Nanobody variants against an Hpt domain-containing protein

The target is an Hpt domain-containing protein from Pannonibacter: MALAADEEAAFDRDRYGPTPPVRRAQLAEATFGNRDLEQEVLRLFLTQSQTLVCRLGDVEAAPERADLVHTLKGSARAIGADRLAGVCETVEAELRAGEAPAMLTLVSLVEEAQDYIRRVLLA

The starting nanobody, numbered sequentially like the target, is: EVQLVESGGGLVQPGRSLTLSCAASGFTGIPFVMGWYRQAPGKQRELVAAIHKESTRYADSVKGRFTISRDNAKNSIYLQMNSLRPEDTALYYCAAKQSPFGPTYWGQGTQVTVSS

All structures and binding outcomes here come from computation, not measurement.

The first design puts tyrosine in place of His52 in the binder's CDR2, where histidine lies against target Leu37 and hydrogen-bonds to Glu40. It is predicted to bind worse than the starting nanobody, which remains the reference. No reliable pose emerges, so a poor fit of the larger ring is only a guess.

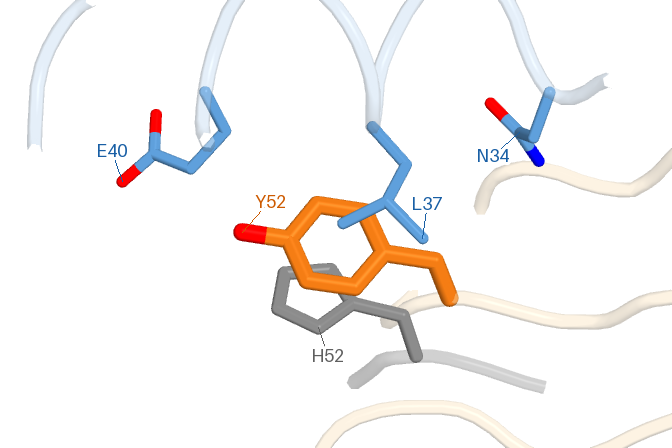
Tyrosine (orange) in place of binder His52 (gray), with target Asn34, Leu37 and Glu40 in blue. Only one of the repeated predictions is pictured each time, with dashes for its possible hydrogen bonds; the discussion ignores those that don't recur across predictions.

The next design has tyrosine in place of Arg57, a CDR2 residue that rests on target Gly33 and Asn34 and hydrogen-bonds to the Gly33 backbone. Predicted affinity decreases. The complex is too uncertain to read, though a rigid ring may struggle to bond with this target loop.

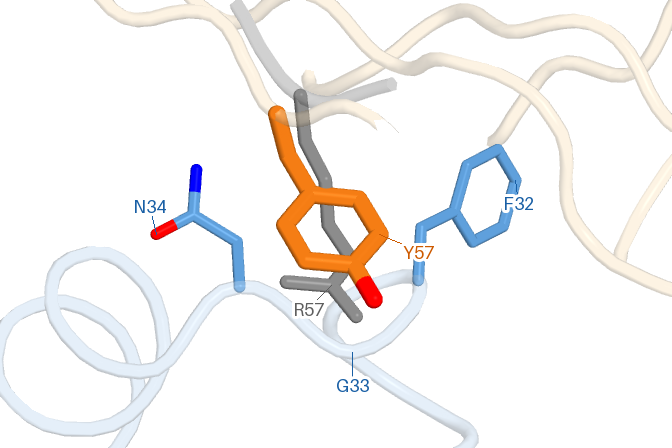
Tyrosine in place of binder Arg57, with target Phe32, Gly33 and Asn34.

Lysine in place of binder Arg57 is paired with methionine in place of Pro100, a CDR3 residue touching target Val41 and Leu44. The pair is strongly disfavored by the calculation. There is no dependable pose, and neither replacement can be blamed alone.

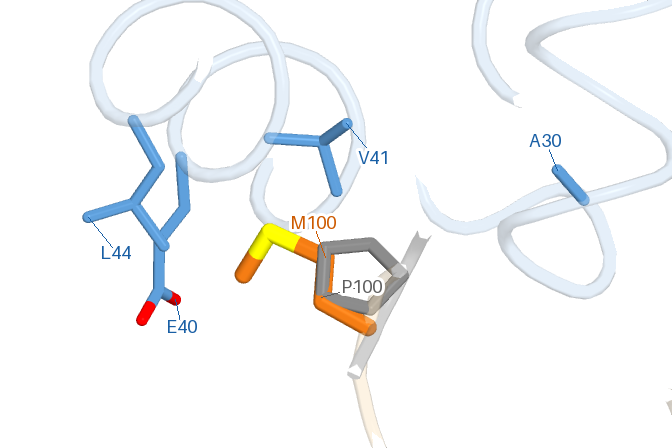
Methionine in place of binder Pro100, with target Ala30, Glu40, Val41 and Leu44.

Arginine in place of binder His52 revisits the contact with target Leu37 and Glu40. This design is predicted to bind better and becomes the reference. Arginine packs against both residues and forms a salt bridge with Glu40, whose negative charge probably suits a fully positive partner better than histidine.

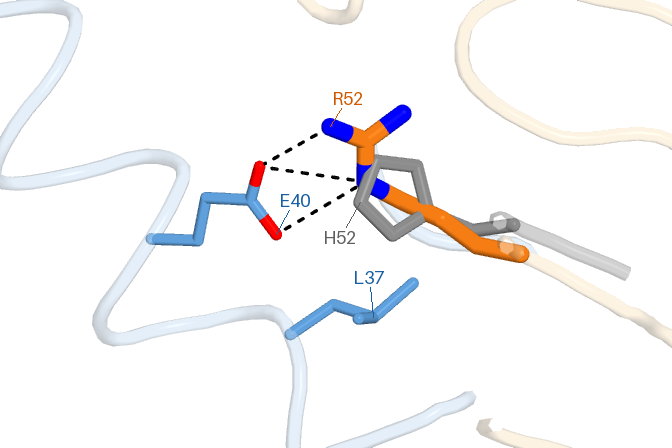
Arginine in place of binder His52, with target Leu37 and Glu40.

Valine in place of Thr56 alters a CDR2 residue that only grazes target Asn34. Predicted affinity is about the same, and threonine stays. Valine is equally peripheral, suggesting that the hydroxyl contributes little.

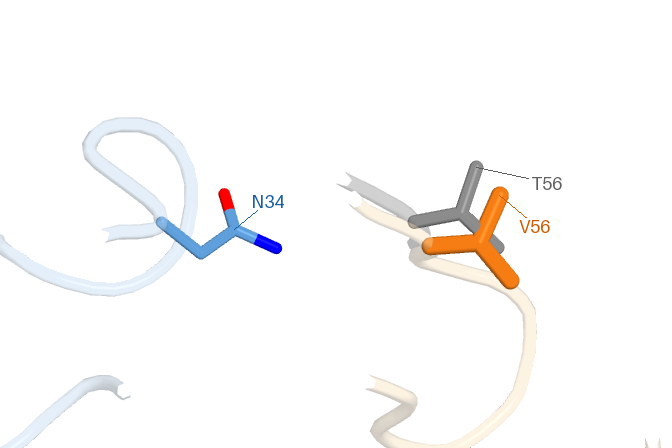
Valine in place of binder Thr56, with target Asn34.

Asparagine in place of binder Arg57 shortens the side chain lying on target Gly33 and Asn34. Predicted affinity increases, and the replacement is kept. Asparagine hydrogen-bonds to the target's Phe32 backbone and to Asn34, so a compact amide seems well matched to this loop. Elsewhere, binder Val33 gains contact with target Leu37, while binder Pro100 loses target Val41.

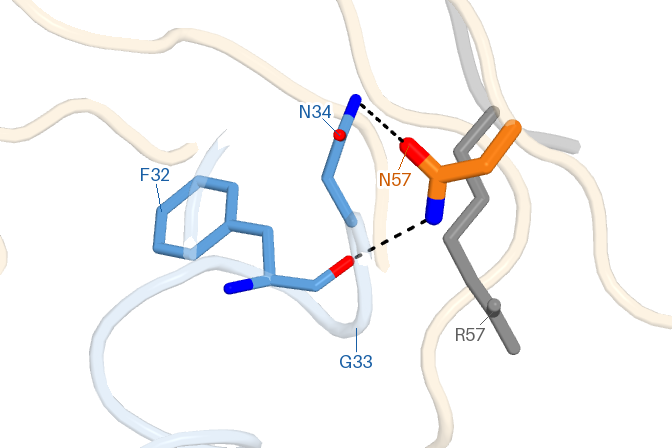
Asparagine in place of binder Arg57, with target Phe32, Gly33 and Asn34.

In CDR1, lysine goes in place of the binder's own Phe32, which touches target Leu37, Glu40 and Val41. This is computed to be unfavorable. Lysine forms a salt bridge with Glu40 but gives up the ring's packing, and CDR3 loses contacts with target Leu44, Phe45 and Gln48 while regaining one with Val41. The added charge pair apparently cannot offset these changes.

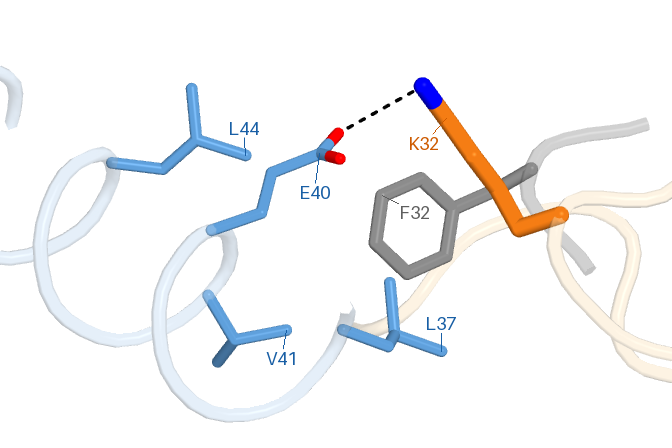
Lysine in place of binder Phe32, with target Leu37, Glu40, Val41 and Leu44.

Methionine in place of binder Arg52 changes the residue that touches target Leu37 and pairs with Glu40. The design is predicted to bind far worse. Methionine reaches target Asn34 and Leu37 but cannot form the salt bridge, which supports the importance of charge here.

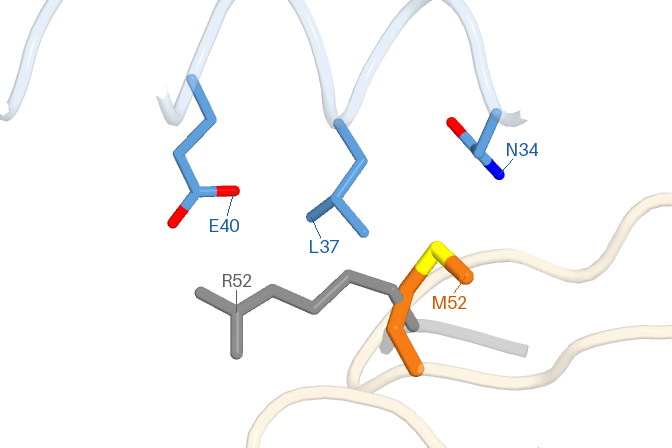
Methionine in place of binder Arg52, with target Asn34, Leu37 and Glu40.

Next comes histidine in place of Ser55, a CDR2 residue hydrogen-bonded to target Asn34. The replacement is predicted to be harmless but offers no gain, so serine stays. Histidine only brushes target Asn34 and Leu37, CDR1 loses its packing on Leu37, and binder Pro100 regains target Val41. The serine's hydrogen bond appears dispensable.

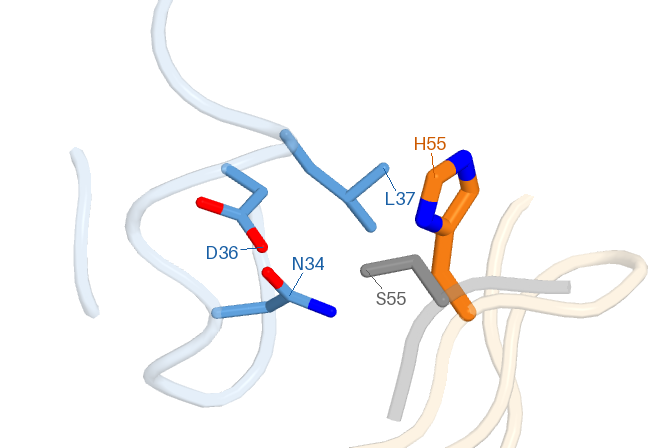
Histidine in place of binder Ser55, with target Asn34, Asp36 and Leu37.

Glycine goes in place of Val33, which sits in CDR1 against target Phe32 and Leu37. Predicted affinity decreases sharply, and the binder cannot be placed with confidence. Lost hydrophobic packing and a looser backbone are both plausible causes.

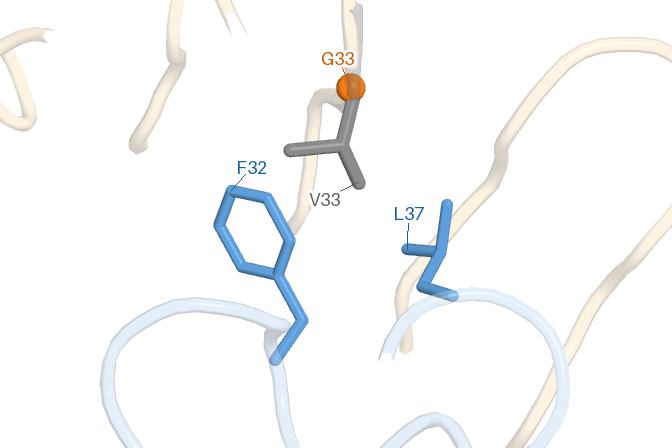
Glycine in place of binder Val33, with target Phe32 and Leu37.

Leucine in place of binder Pro100 changes a contact with target Leu44. The calculation strongly disfavors this design and gives no trustworthy pose. Proline's ring may hold CDR3 in a shape that leucine cannot maintain.

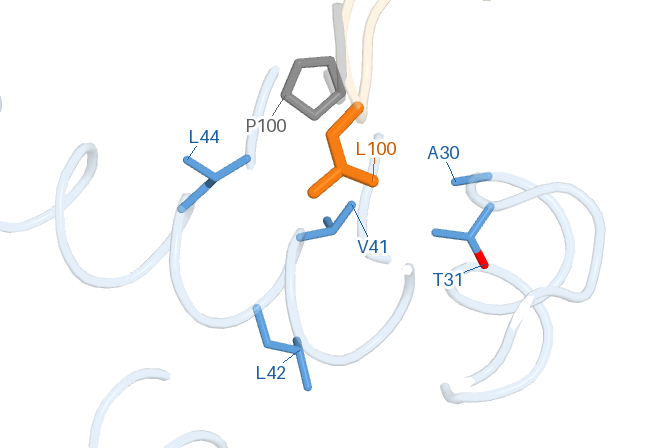
Leucine in place of binder Pro100, overlaid on the reference pose, with target Ala30, Thr31, Val41, Leu42 and Leu44.

Leucine in place of binder Phe32 puts a smaller hydrophobic group where the ring meets target Leu37, Glu40 and Val41. Predicted binding is essentially unchanged, and the reference stands. Leucine keeps only the Leu37 contact, while binder Asn57 adds a hydrogen bond to the target's Gly33 backbone. An aromatic ring seems unnecessary here.

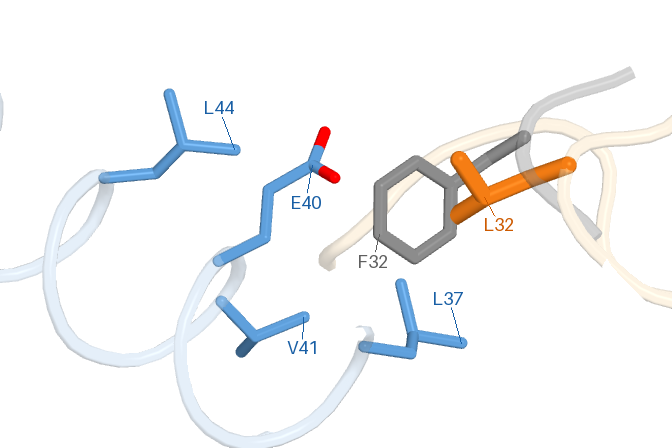
Leucine in place of binder Phe32, with target Leu37, Glu40, Val41 and Leu44.

Leucine in place of binder Phe32 is now combined with isoleucine in place of Thr104, a CDR3 residue touching the target's Phe32. The design is favored by the calculation, and both replacements enter the reference. Leu32 and Asn57 behave as in the previous design, Ile104 packs against target Phe32, and binder Lys97 loses target Ala30. Since leucine alone is neutral, the gain likely comes from adding isoleucine, a more hydrophobic neighbor for the target's ring.

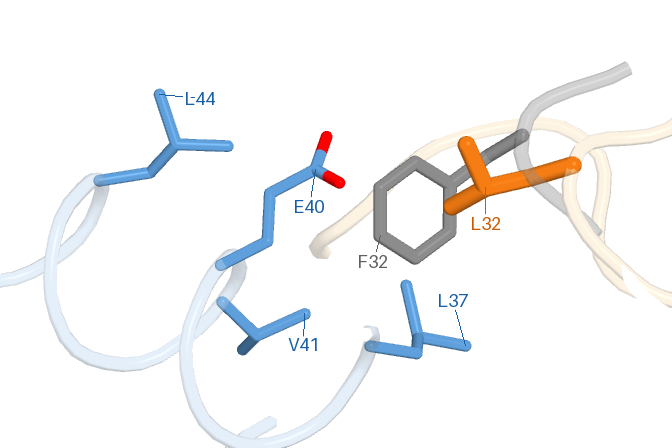
Leucine in place of binder Phe32 in the paired design, with target Leu37, Glu40, Val41 and Leu44.

Tyrosine goes in place of binder Asn57, which now hydrogen-bonds to target Asn34 and the backbone of Phe32 and Gly33. This is predicted to be harmful. Tyrosine merely rests on Gly33, and the missing hydrogen bonds probably explain the decline.

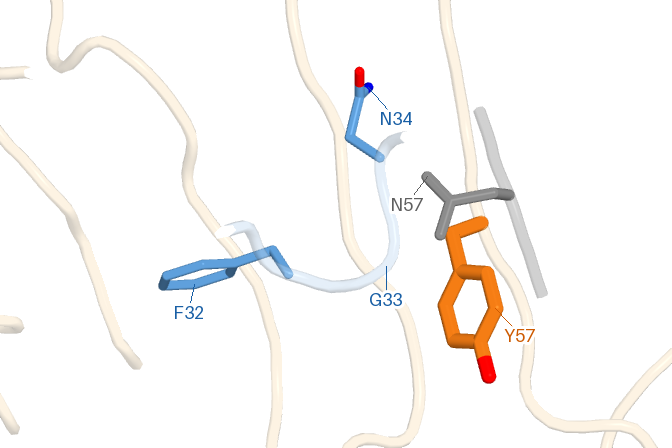
Tyrosine in place of binder Asn57, with target Phe32, Gly33 and Asn34.

Isoleucine in place of binder Pro100 brings a branched side chain to the contact with target Leu44. The design is predicted to bind worse. Isoleucine touches target Glu40 and Val41 as well as Leu44, so the contacts do not explain the result. As with leucine, losing proline's backbone constraint may matter.

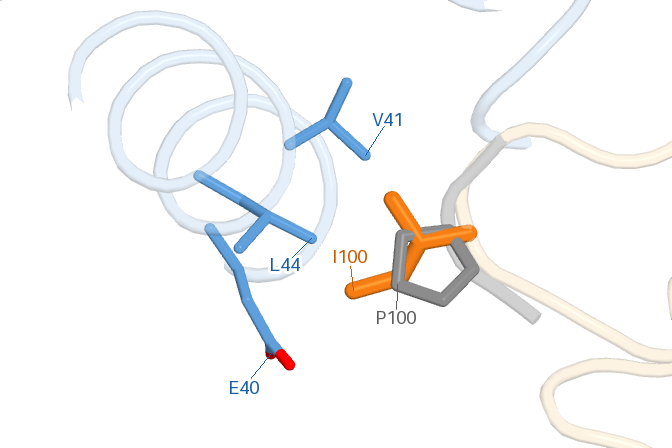
Isoleucine in place of binder Pro100, with target Glu40, Val41 and Leu44.

Another design has asparagine in place of binder Arg52 and valine in place of Phe101 in CDR3. The arginine touches target Asn34 and Leu37 and pairs with Glu40, while the phenylalanine nestles among target Val41, Leu44, Phe45, Gln48, Ser75, Ala78 and Ile79. Predicted affinity decreases greatly, with no reliable pose. Losing the salt bridge or underfilling the pocket could each be responsible, and this design cannot separate them.

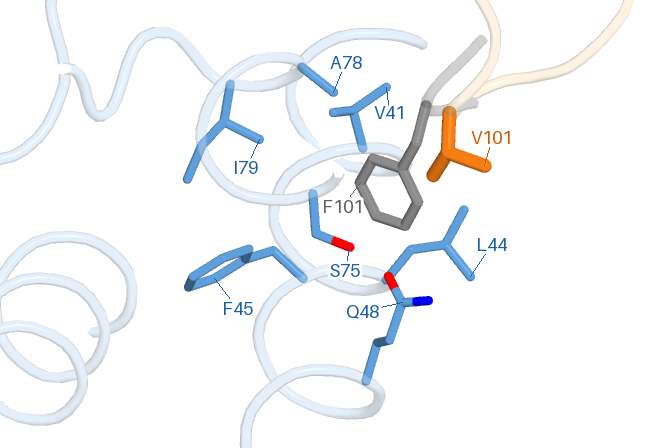
Valine in place of binder Phe101, with target Val41, Leu44, Phe45, Gln48, Ser75, Ala78 and Ile79.

Tyrosine in place of Ala50 enlarges a CDR2 residue beside target Phe32. It is computed to be unfavorable. Tyrosine touches target Phe32 and Asn34, and binder Lys97 gains packing and a hydrogen bond with target Ala30. However, binder Leu32, Leu47 and Ser55 lose target Leu37, Phe32 and Asn34, respectively, suggesting that the bulk displaces its neighbors.

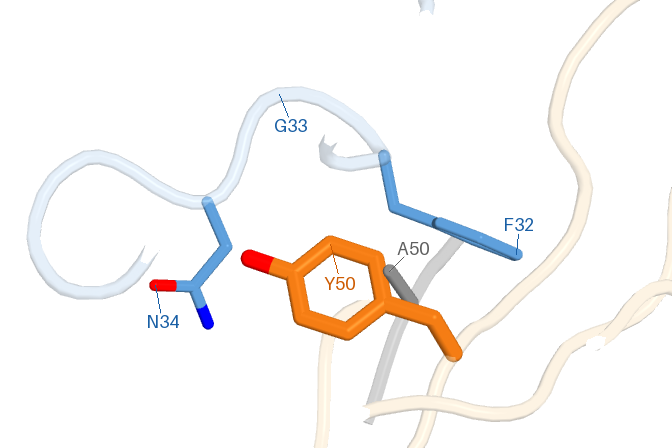
Tyrosine in place of binder Ala50, with target Phe32, Gly33 and Asn34.

The best design overall carries leucine in place of Phe32, arginine in place of His52, asparagine in place of Arg57 and isoleucine in place of Thr104. It is predicted to bind far better than the start, with moderate confidence in the modelled interface.

Its sequence is: EVQLVESGGGLVQPGRSLTLSCAASGFTGIPLVMGWYRQAPGKQRELVAAIRKESTNYADSVKGRFTISRDNAKNSIYLQMNSLRPEDTALYYCAAKQSPFGPIYWGQGTQVTVSS

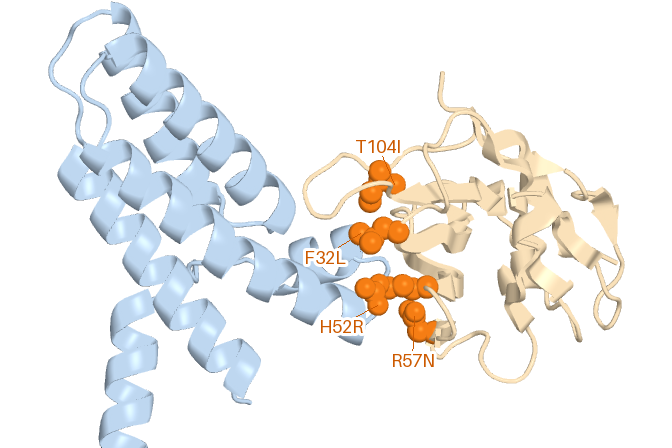
The final complex, with the target pale blue, the binder pale orange and side chains that differ from the start as orange spheres.

Against this target, the predictions favor a binder that surrounds target Phe32 with nonpolar surface, supplied here by Val33, Tyr37, Leu47, Ala50, Ala95, Lys97 and Ile104. Within that group, they prefer a small residue at 50, valine over glycine at 33 and probably isoleucine over threonine at 104. They also favor two polar anchors in CDR2: positively charged Arg52 opposite target Glu40, and the compact amide of Asn57 against the target loop from Phe32 to Asn34. In CDR3, proline is preferred at 100, and Phe101 fills a largely hydrophobic pocket between target helices, although its contribution is never tested alone.

The predictions disfavor tyrosine at binder positions 50, 52 and 57, methionine at 52, lysine at 32, and leucine or isoleucine at 100. Positions 55 and 56 tolerate the replacements tried, and 32 accepts either leucine or phenylalanine. Extra contacts alone do not ensure better predicted binding, especially when they come at the expense of existing packing.